# Designing a nanobody against a LytTR-type domain protein

How does a binder cover a hydrophobic patch ringed by positive charge? This site, on an HTH LytTR-type domain-containing protein from Lactiplantibacillus pentosus, sets helical leucine, alanine and valine side chains among lysines and arginines, with aromatic rings on adjoining loops. A partner has to bury the nonpolar surface while leaving polar groups hydrated or paired.

All structures and outcomes here come from computational prediction, and none from binding measurements.

Target sequence: MKNSVDGGKSMKFDVCICSEDFASGECFCQKFNGGPELSLVKRVCHLSSLKRVARYLTQKPNYQVYFVVFAHWDTYALKVCRLIRAVDKFAVISLVTTQPVNAMAIIQSRVYPLNTYSIGDSDLNRRIVTDLKASLRLPMIGSSQKNGGWFFFENKSISLQLPLLDVNYFQTADEPHKIDVVTNFSKRTVTAKLSEIVVANPSFIRVHRSFVVNVPNIEVMDRSLQMLMMNNGDQIPVARRMMAEVGARIRSFNAGEGGVIGVQ

Starting nanobody: QVQLQESGGGLVQAGGSLRLSCAASGSDFRFSGMGWYRQAPGKQRELVAHSLADRYKLYADSVKGRFTISRDNAKNTVYLQMNSLKPEDTAVYYCNAIHISPPRLRTDYWGQGTQVTVSS

In silico complex, binder last:
């Protein structure tokens, strides 16, 4: 089985709504289904019990954004947030209250939510979208980027689901059939080939037999040294024969208003 | 490289018990979850039990009360105690382990499977 249909295609997110009360959860779900501001939402999952949350966590969703809707913090909501955080320390958790809440209790729980909102806030949807875009580096609605700012890749061994802007580059590992995935925050060795990776997203370019880079994360191209400096600070060699193509890809990216990349 | 090795399968009469083990090797990290799936001939692979971050033990309804999952994090090993076995429990049982690293790199590891056969 080759990569699924979502490689190089526009992407939408799964959103999990975890609610202690069905009516409150459905009220919040309707905001996602009827709100044009969240046009990137693929599916809204309503998870009404700790067991349903646990089952969701065993699955392999496209992307995991959690909204926990509650009236009282120290019951279902706290248990759900702690389970999610214990399984995924980097999960995006947003809190939506239906009653006044003790903010210090939330802070002291060490759940570290992205934000806490009142369900009655008249500007709720716009604030949620703004916060998610800032935190997840989601593309603006209507962006020309094909994957909606996400990188998806799957083979028999692995499934990758990463914000595209966090991906700096890929390199061959010492072991055959393995590569390192290098992001802003981590480096991880997985079973895959650079040839599979370079075609998985149009923003990727193979600059050297051992390196595939993500063009938006090139900070500087140094032509005299034949090197790229990536946004995470790493320096990547460019094969001589690729110098012209890499330069052209950087110019094309800048012309498409995707960002500003320094070329020296 | 991570490898998962199941053991403890076999043939047992209905009403009997088996204990499955799955040991992980080749990792220097703890898994976010470890658990068991099963696949009977002609059927889709289904969840049996999963231990998420040692905080929550998830069971399929069909095995609840009969099966108990446990984990030894020091050994990167998960166990499935299967009591009151029924012929319907006959399947290949697969170990699963989940690793989630920053920023959101999720990797699922699978074992090769161990056969469990419950005779009438």
């Amino acid at each position: 089985m080759k990569n699924s249909v979502d490689g190089g295609k526009s992407m939408k997110f799964d959103v999990c709504i975890c609610s202690e009360d069905f009516a409150s959860g459905e009220c919040f779900c309707q905001k996602f289904n009827g709100g044009p501001e969240l046009s990137l939402v693929k599916r809204v999952c309503h998870l009404s019990s700790l067991k349903r949350v646990a089952r969701y966590l065993t699955q392999k969703p496209n992307y995991q954004v959690y909204f926990v809707v509650f009236a009282h913090w120290d019951t279902y909501a706290l248990k759900v947030c702690r389970l999610i955080r214990a399984v995924d320390k980097f999960a995006v958790i947003s809190l939506v209250t239906t009653q006044p809440v003790n903010a210090m209790a939330i802070i002291q729980s060490r759940v570290y939510p992205l934000n806490t909102y009142s369900i009655g806030d008249s500007d709720l949807n716009r604030r949620i979208v703004t916060d998610l875009k800032a935190s997840l580096r989601l593309p603006m609605i209507g962006s020309s980027q094909k994957n909606g700012g996400w990188f998806f890749f799957e083979n028999k061994s692995i499934s990758l689901q990463l914000p595209l802007l966090d991906v700096n580059y890929f390199q061959t590992a010492d072991e055959p059939h393995k590569i390192d995935v290098v992001t802003n925050f981590s480096k991880r060795t997985v079973t895959a080939k650079l040839s599979e990776i370079v075609v998985a997203n149009p923003s990727f370019i193979r600059v050297h037999r051992s390196f595939v880079v993500n063009v938006p994360n090139i900070e500087v191209m140094d032509r005299s040294l034949q090197m790229l400096m990536m946004n995470n600070g790493d320096q990547i060699p460019v094969a001589r024969r690729m110098m012209a193509e890499v330069g052209a890809r950087i110019r094309s990216f800048n012309a498409g208003e995707g960002g500003v990349i320094g070329v020296q | 490289q991570v490898q998962l090795q199941e053991s403890g399968g076999g043939l047992v009469q209905a009403g009997g018990s088996l204990r499955l083990s799955c040991a992980a090797s080749g990792s220097d990290f703890r898994f976010s979850g470890m658990g068991w799936y099963r696949q009977a001939p002609g059927k889709q692979r289904e969840l049996v039990a999963h231990s998420l971050a040692d905080r929550y033990k998830l069971y399929a309804d069909s095995v609840k009360g009969r099966f108990t999952i446990s984990r030894d994090n020091a050994k990167n090993t998960v166990y499935l105690q299967m009591n009151s076995l029924k012929p319907e429990d006959t399947a290949v049982y697969y170990c699963n382990a989940i690793h989630i690293s920053p920023p959101r790199l999720r990797t699922d590891y699978w074992g090769q499977g161990t056969q469990v056969t419950v005779s009438s």

Numbering runs sequentially along each chain, without an antibody scheme. Every replacement is made in the nanobody, on the best design so far.

## Leu105Pro

Leu105, in the binding loop CDR3, rests against the target's Arg188. With proline here, the variant ranks worse than the starting design and is dropped. It cannot be placed reliably on the target, perhaps because proline restricts the loop's backbone.

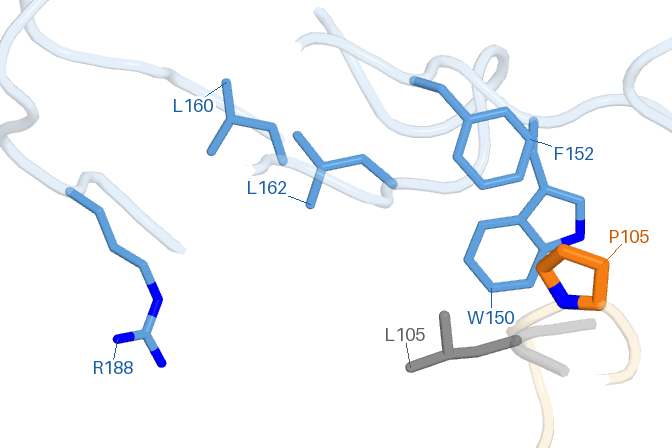
Leu105Pro, with the old side chain gray, the new one orange, and target residues Trp150, Phe152, Leu160, Leu162 and Arg188 blue. Throughout, dashed lines are the polar contacts of just the one model drawn; the discussion ignores those that don't recur across predictions.

## Leu58Ala

In CDR2, Leu58 lies across the target's Lys51, Ala54 and Arg55. Shortening it to alanine is predicted to destabilize the complex greatly. No dependable binding geometry emerges, and a lone methyl group probably cannot cover this stretch of helix.

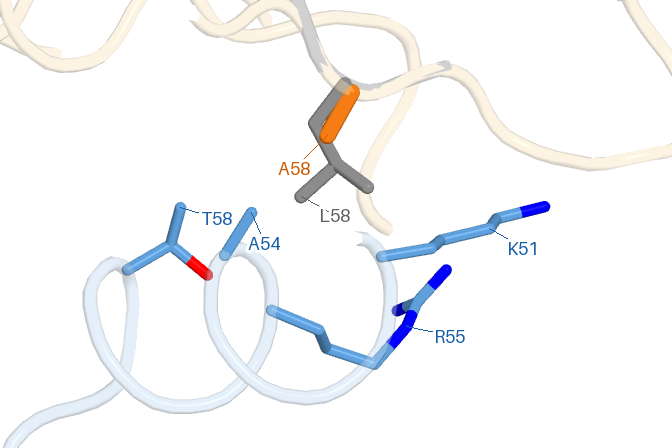
Leu58Ala, overlaid beside target residues Lys51, Ala54, Arg55 and Thr58.

## Leu58Gln

Glutamine offers the same three target residues roughly leucine's bulk, with a polar tip. This variant underperforms badly in silico, and its placement is uncertain. Together, the two replacements suggest that position 58 needs both size and hydrophobicity, so leucine stays.

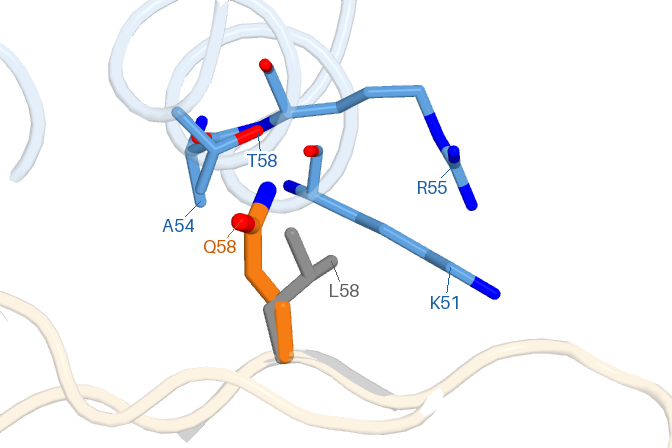
Leu58Gln, overlaid beside target residues Lys51, Ala54, Arg55 and Thr58.

## His99Arg and Arg104Gly

In CDR3, His99 touches and hydrogen-bonds to the target's Arg188. Arg104 does likewise with the target's Tyr63 and also bonds to its Phe90 backbone. Replacing both is predicted to be beneficial, and the pair is carried forward.

The nanobody shifts, and its Ile100 leaves the target's Val87. Arg99 has no lasting partner, while Gly104 only grazes target loop residues, including Asp88 and Phe90. These contacts do not explain the gain, and neither replacement can be credited alone.

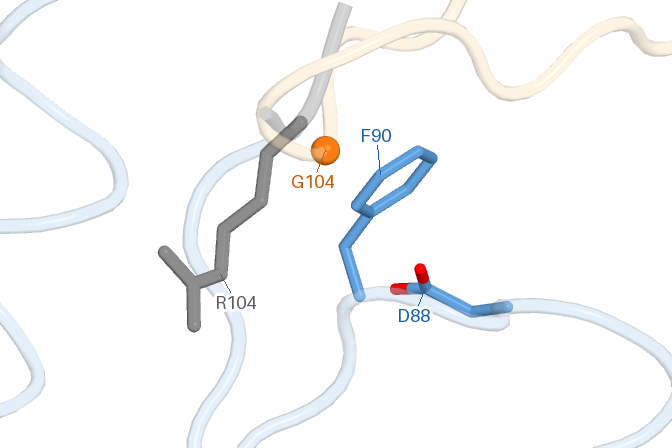
Arg104Gly, with target residues Asp88 and Phe90.

## Ile98Phe

Ile98 of CDR3 sits against the target's Thr58. The phenylalanine variant is predicted to bind more tightly and becomes the best design so far. Its ring meets the target's Val87, plausibly burying more nonpolar surface. The binder's Arg55 and Tyr56 also gain contacts with the target's Ala86 and Lys51, respectively.

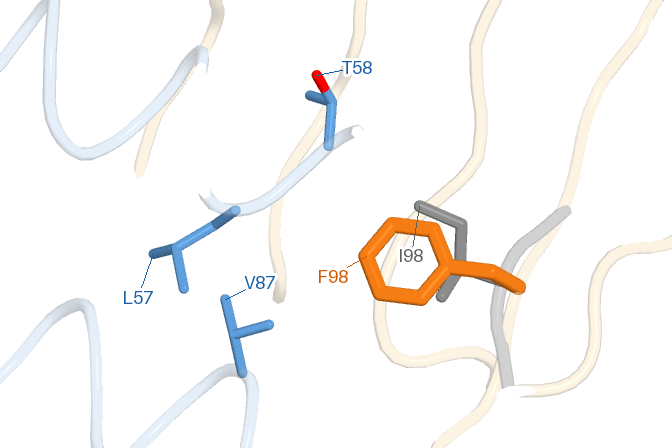
Ile98Phe, with target residues Leu57, Thr58 and Val87.

## Phe29Arg and Tyr56Asp

Phe29 of CDR1 touches the target's Ser159, and Tyr56 of CDR2 covers the target's Leu50, Lys51, Ala54 and Leu83. Exchanging both rings for charged groups is predicted to be strongly deleterious, leaving no trustworthy model of the complex. Burying aspartate among leucines is probably costly, although Arg29 may contribute.

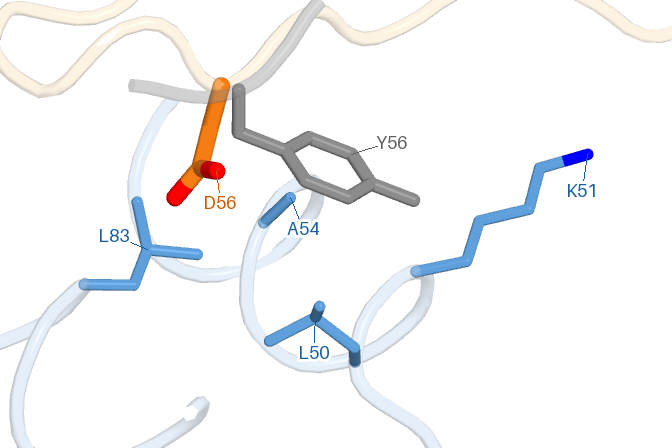
Tyr56Asp, overlaid beside target residues Leu50, Lys51, Ala54 and Leu83.

## Ser27Tyr and Phe29Ile

Within CDR1, Ser27 has no regular partner, whereas Phe29 meets the target's Ser159. This double variant ranks far worse. Neither new side chain holds on to the target, the nanobody moves, and its Ser32 loses both packing and a hydrogen bond at the target's Val87. CDR1 may therefore help position the interface, though the two replacements cannot be separated.

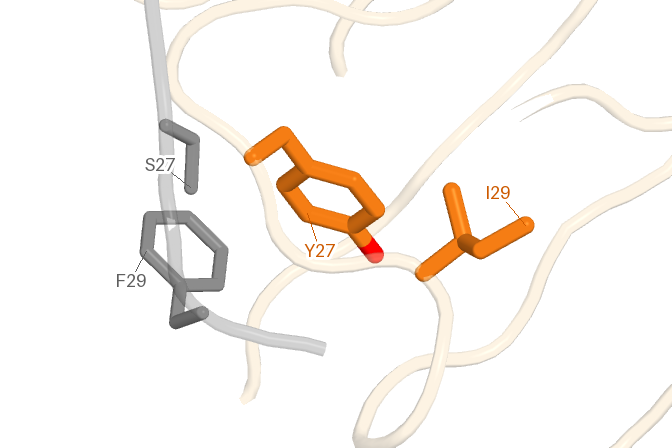
Ser27Tyr and Phe29Ile, with no target residue near enough to draw.

## Pro102Gly

Pro102 of CDR3 contacts the target's Phe90 and Phe152. Glycine here is predicted to stabilize the complex and is kept.

Gly102 merely brushes the target's Phe90, but the nanobody resettles with its Pro103 against that ring. The binder's Arg106 gains a hydrogen bond to the target's Gln59 backbone and packing against Lys60. Some other contacts lapse, including an unfavorable approach of the binder's Lys64 to the target's Lys51. Glycine's flexibility likely lets its neighbors fit better.

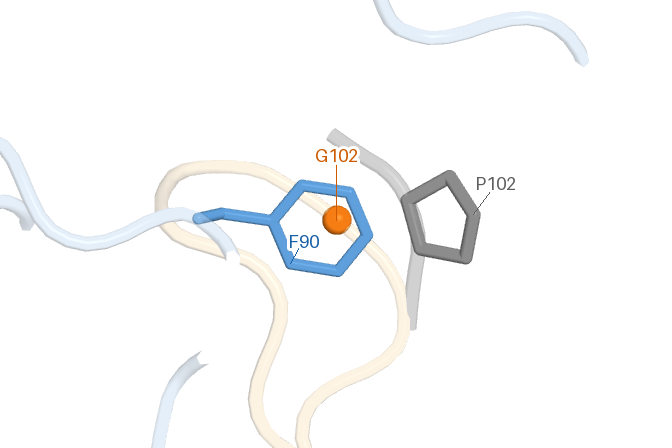
Pro102Gly, with target residue Phe90.

## Phe98Arg

Arginine replaces the ring that lies on the target's Val87. Predicted binding is much weaker. Arg98 instead touches the target's Thr58 and bonds to its backbone, while the binder's Ser32 and Arg106 lose hydrogen bonds to the target backbone at Val87 and Leu57. The new bond apparently cannot repay these losses, and Phe98 is retained.

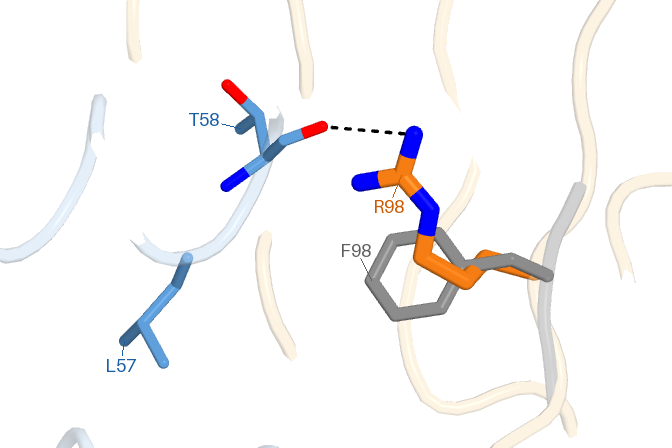
Phe98Arg, with target residues Leu57 and Thr58.

## Tyr56Phe and Ile100Thr

Tyr56 now covers the target's Leu50, Ala54 and Leu83, and Ile100 touches the target's Val87 and Asp88. With both replaced, the design underperforms in silico.

Phe56 keeps tyrosine's contacts, but Thr100 reaches only Asp88, and the binder's Arg55 leaves the target's Arg82 and Leu83. Reduced hydrophobic cover at position 100 is a plausible cause, though the missing tyrosine hydroxyl could also matter.

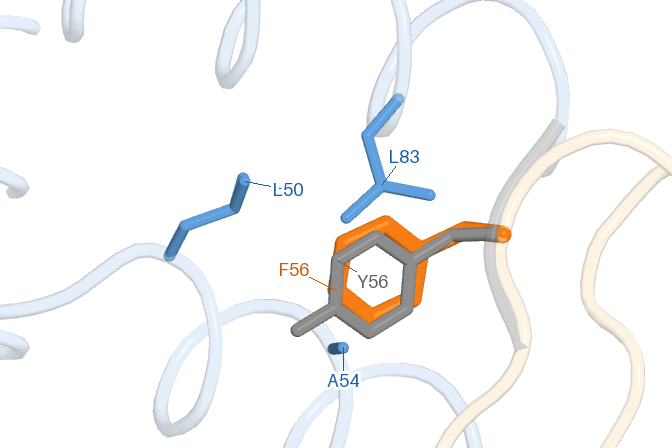
Tyr56Phe, with target residues Leu50, Ala54 and Leu83.

## Pro103Phe

Pro103 nestles against the target's Tyr63 and Phe90. A phenylalanine in its place is predicted to destabilize the complex severely. The new ring meets the target's Leu165 instead, and the displaced nanobody loses several contacts, including the bond from its Arg106 to the target's Gln59. Compact proline seems to suit the aromatic pair better.

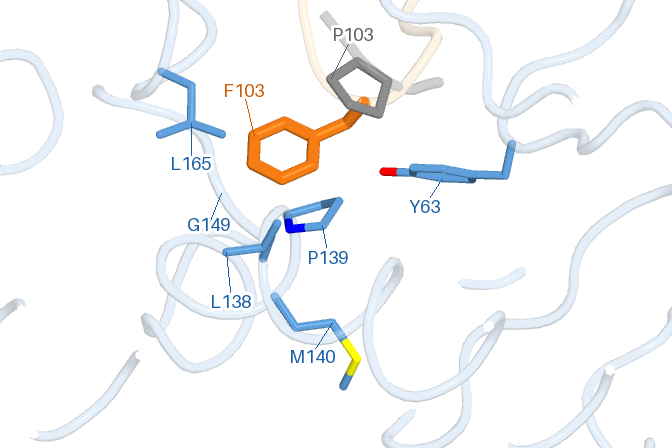
Pro103Phe, with target residues including Tyr63, Met140 and Leu165.

## Tyr56Gln and Asp108Ser

Tyr56 occupies the target's patch around Leu50 and Leu83, while Asp108 of CDR3 only skims the target's Lys60. The variant ranks far worse, with no well-defined binding mode. Losing the aromatic cover is the likelier reason, but Asp108 might also support the loop's shape.

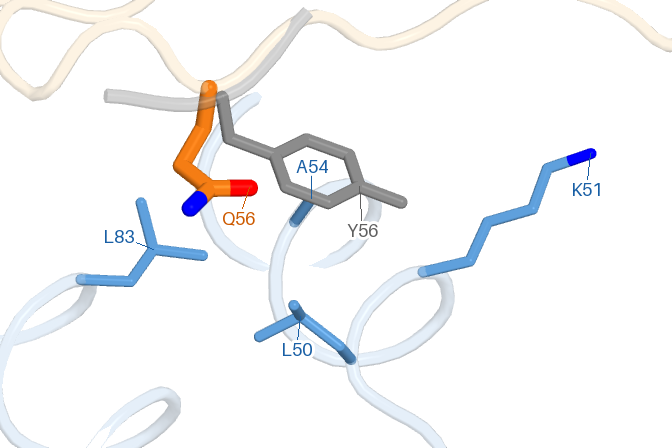
Tyr56Gln, overlaid beside target residues Leu50, Lys51, Ala54 and Leu83.

## Arg106Asp

Arg106 hydrogen-bonds to the target backbone at Leu57, Thr58 and Gln59 and lies along Lys60. Reversing its charge is predicted to be highly deleterious, and no reliable arrangement is found. Backbone carbonyls at a helix end welcome a positive hydrogen-bond donor, so short, negative aspartate is probably mismatched despite the nearby lysine.

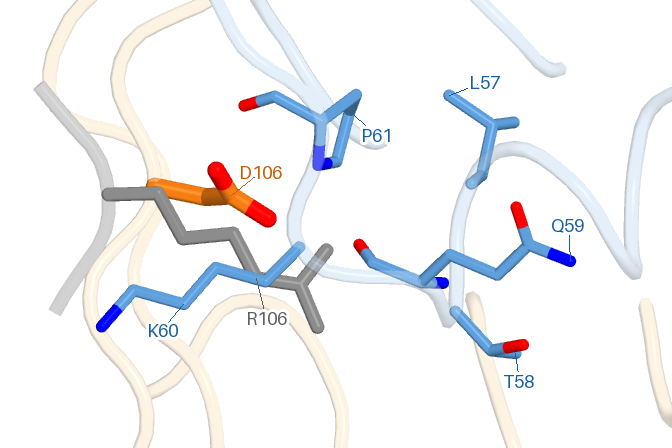
Arg106Asp, overlaid beside target residues Leu57 through Pro61.

## Tyr56Asp and Leu105Gln

Tyr56, on the target's Leu50, Ala54 and Leu83, is replaced together with Leu105, which by now has no consistent partner. The variant is predicted to bind more weakly. In the shifted complex, Asp56 retains only the target's Leu83 and Gln105 remains unengaged. This again suggests that the patch prefers a ring, although no variant changes position 56 alone.

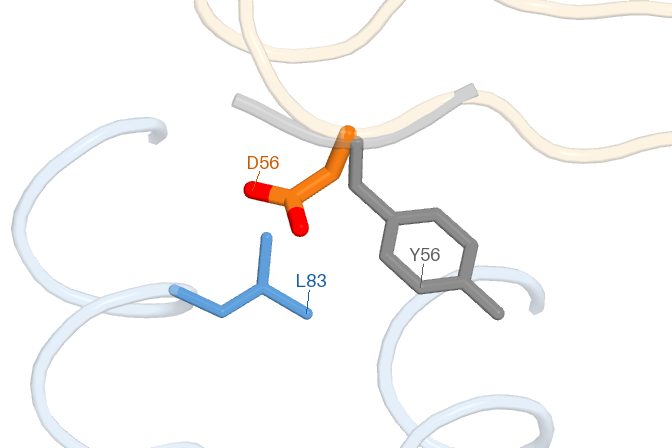
Tyr56Asp, with target residue Leu83.

## Pro103Glu

Glutamate replaces the proline that faces the target's Tyr63 and Phe90. In silico, the variant underperforms by a wide margin, and its position on the target is unresolved. Like phenylalanine, glutamate gives up proline's compact rigidity, and its charge may add a cost of burial.

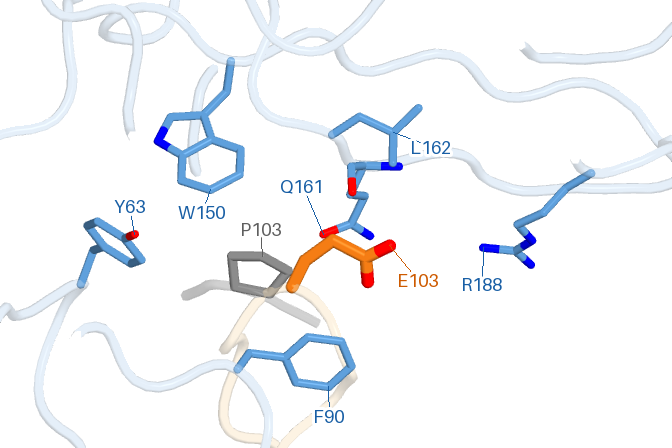
Pro103Glu, overlaid beside target residues including Tyr63, Phe90 and Arg188.

## Ser101Pro and Thr107Val

In CDR3, Ser101 lightly touches the target's Phe90, and Thr107 makes no persistent contact. The pair of replacements is predicted to be about neutral and is not adopted. Although the nanobody shifts, Pro101 and Val107 stay just as peripheral, which may explain the tolerance.

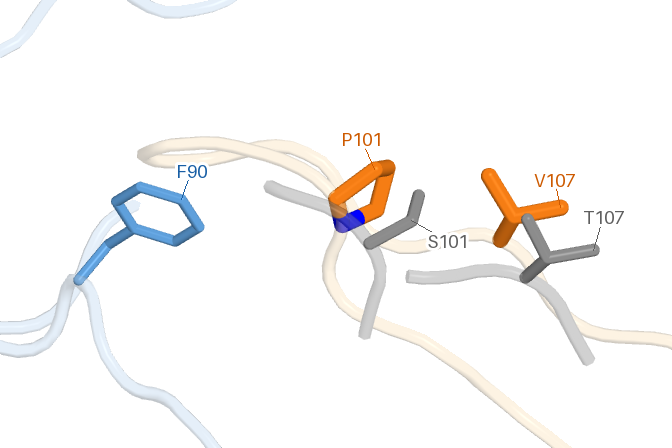
Ser101Pro and Thr107Val, with target residue Phe90.

## What the predictions favor

The best design overall carries Ile98Phe, His99Arg, Pro102Gly and Arg104Gly. It ranks far better than the start, and its interface is predicted with confidence.

Final sequence: QVQLQESGGGLVQAGGSLRLSCAASGSDFRFSGMGWYRQAPGKQRELVAHSLADRYKLYADSVKGRFTISRDNAKNTVYLQMNSLKPEDTAVYYCNAFRISGPGLRTDYWGQGTQVTVSS

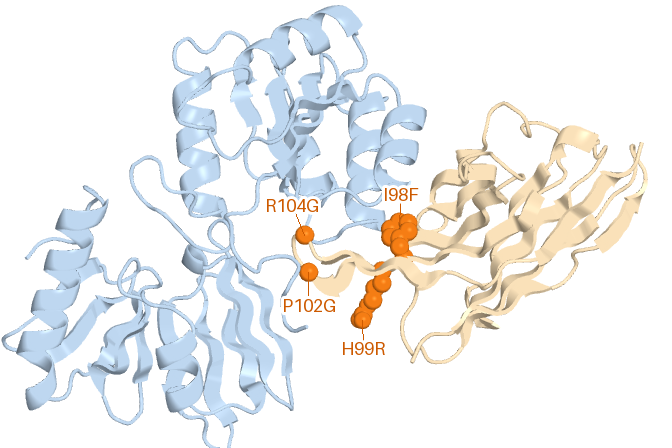
The final complex, with the target pale blue, the binder pale orange, and side chains that differ from the start as orange spheres.

On the target's helices, the predictions favor nonpolar cover: an aromatic ring at binder position 56, leucine at 58, and Phe98 with probably Ile100 over the target's Val87. The binder's Arg106 supplies hydrogen bonds to the helix end, and its Pro103 fits the target's Tyr63 and Phe90, apparently helped by a flexible glycine at 102.

Ser32, His50, Leu52, Ala53 and Arg55 of the binder complete the interface, along with a salt bridge from its Asp61 to the target's Lys51. None of these is tested by replacement.

The predictions disfavor small or polar residues at 58, arginine at 98, bulk or charge at 103 and, less certainly, loss of the rings at 29 and 56. Although the site is rich in positive charge, they also argue against acidic side chains at 56, 103 and 106, where packing and backbone hydrogen bonds appear to matter more.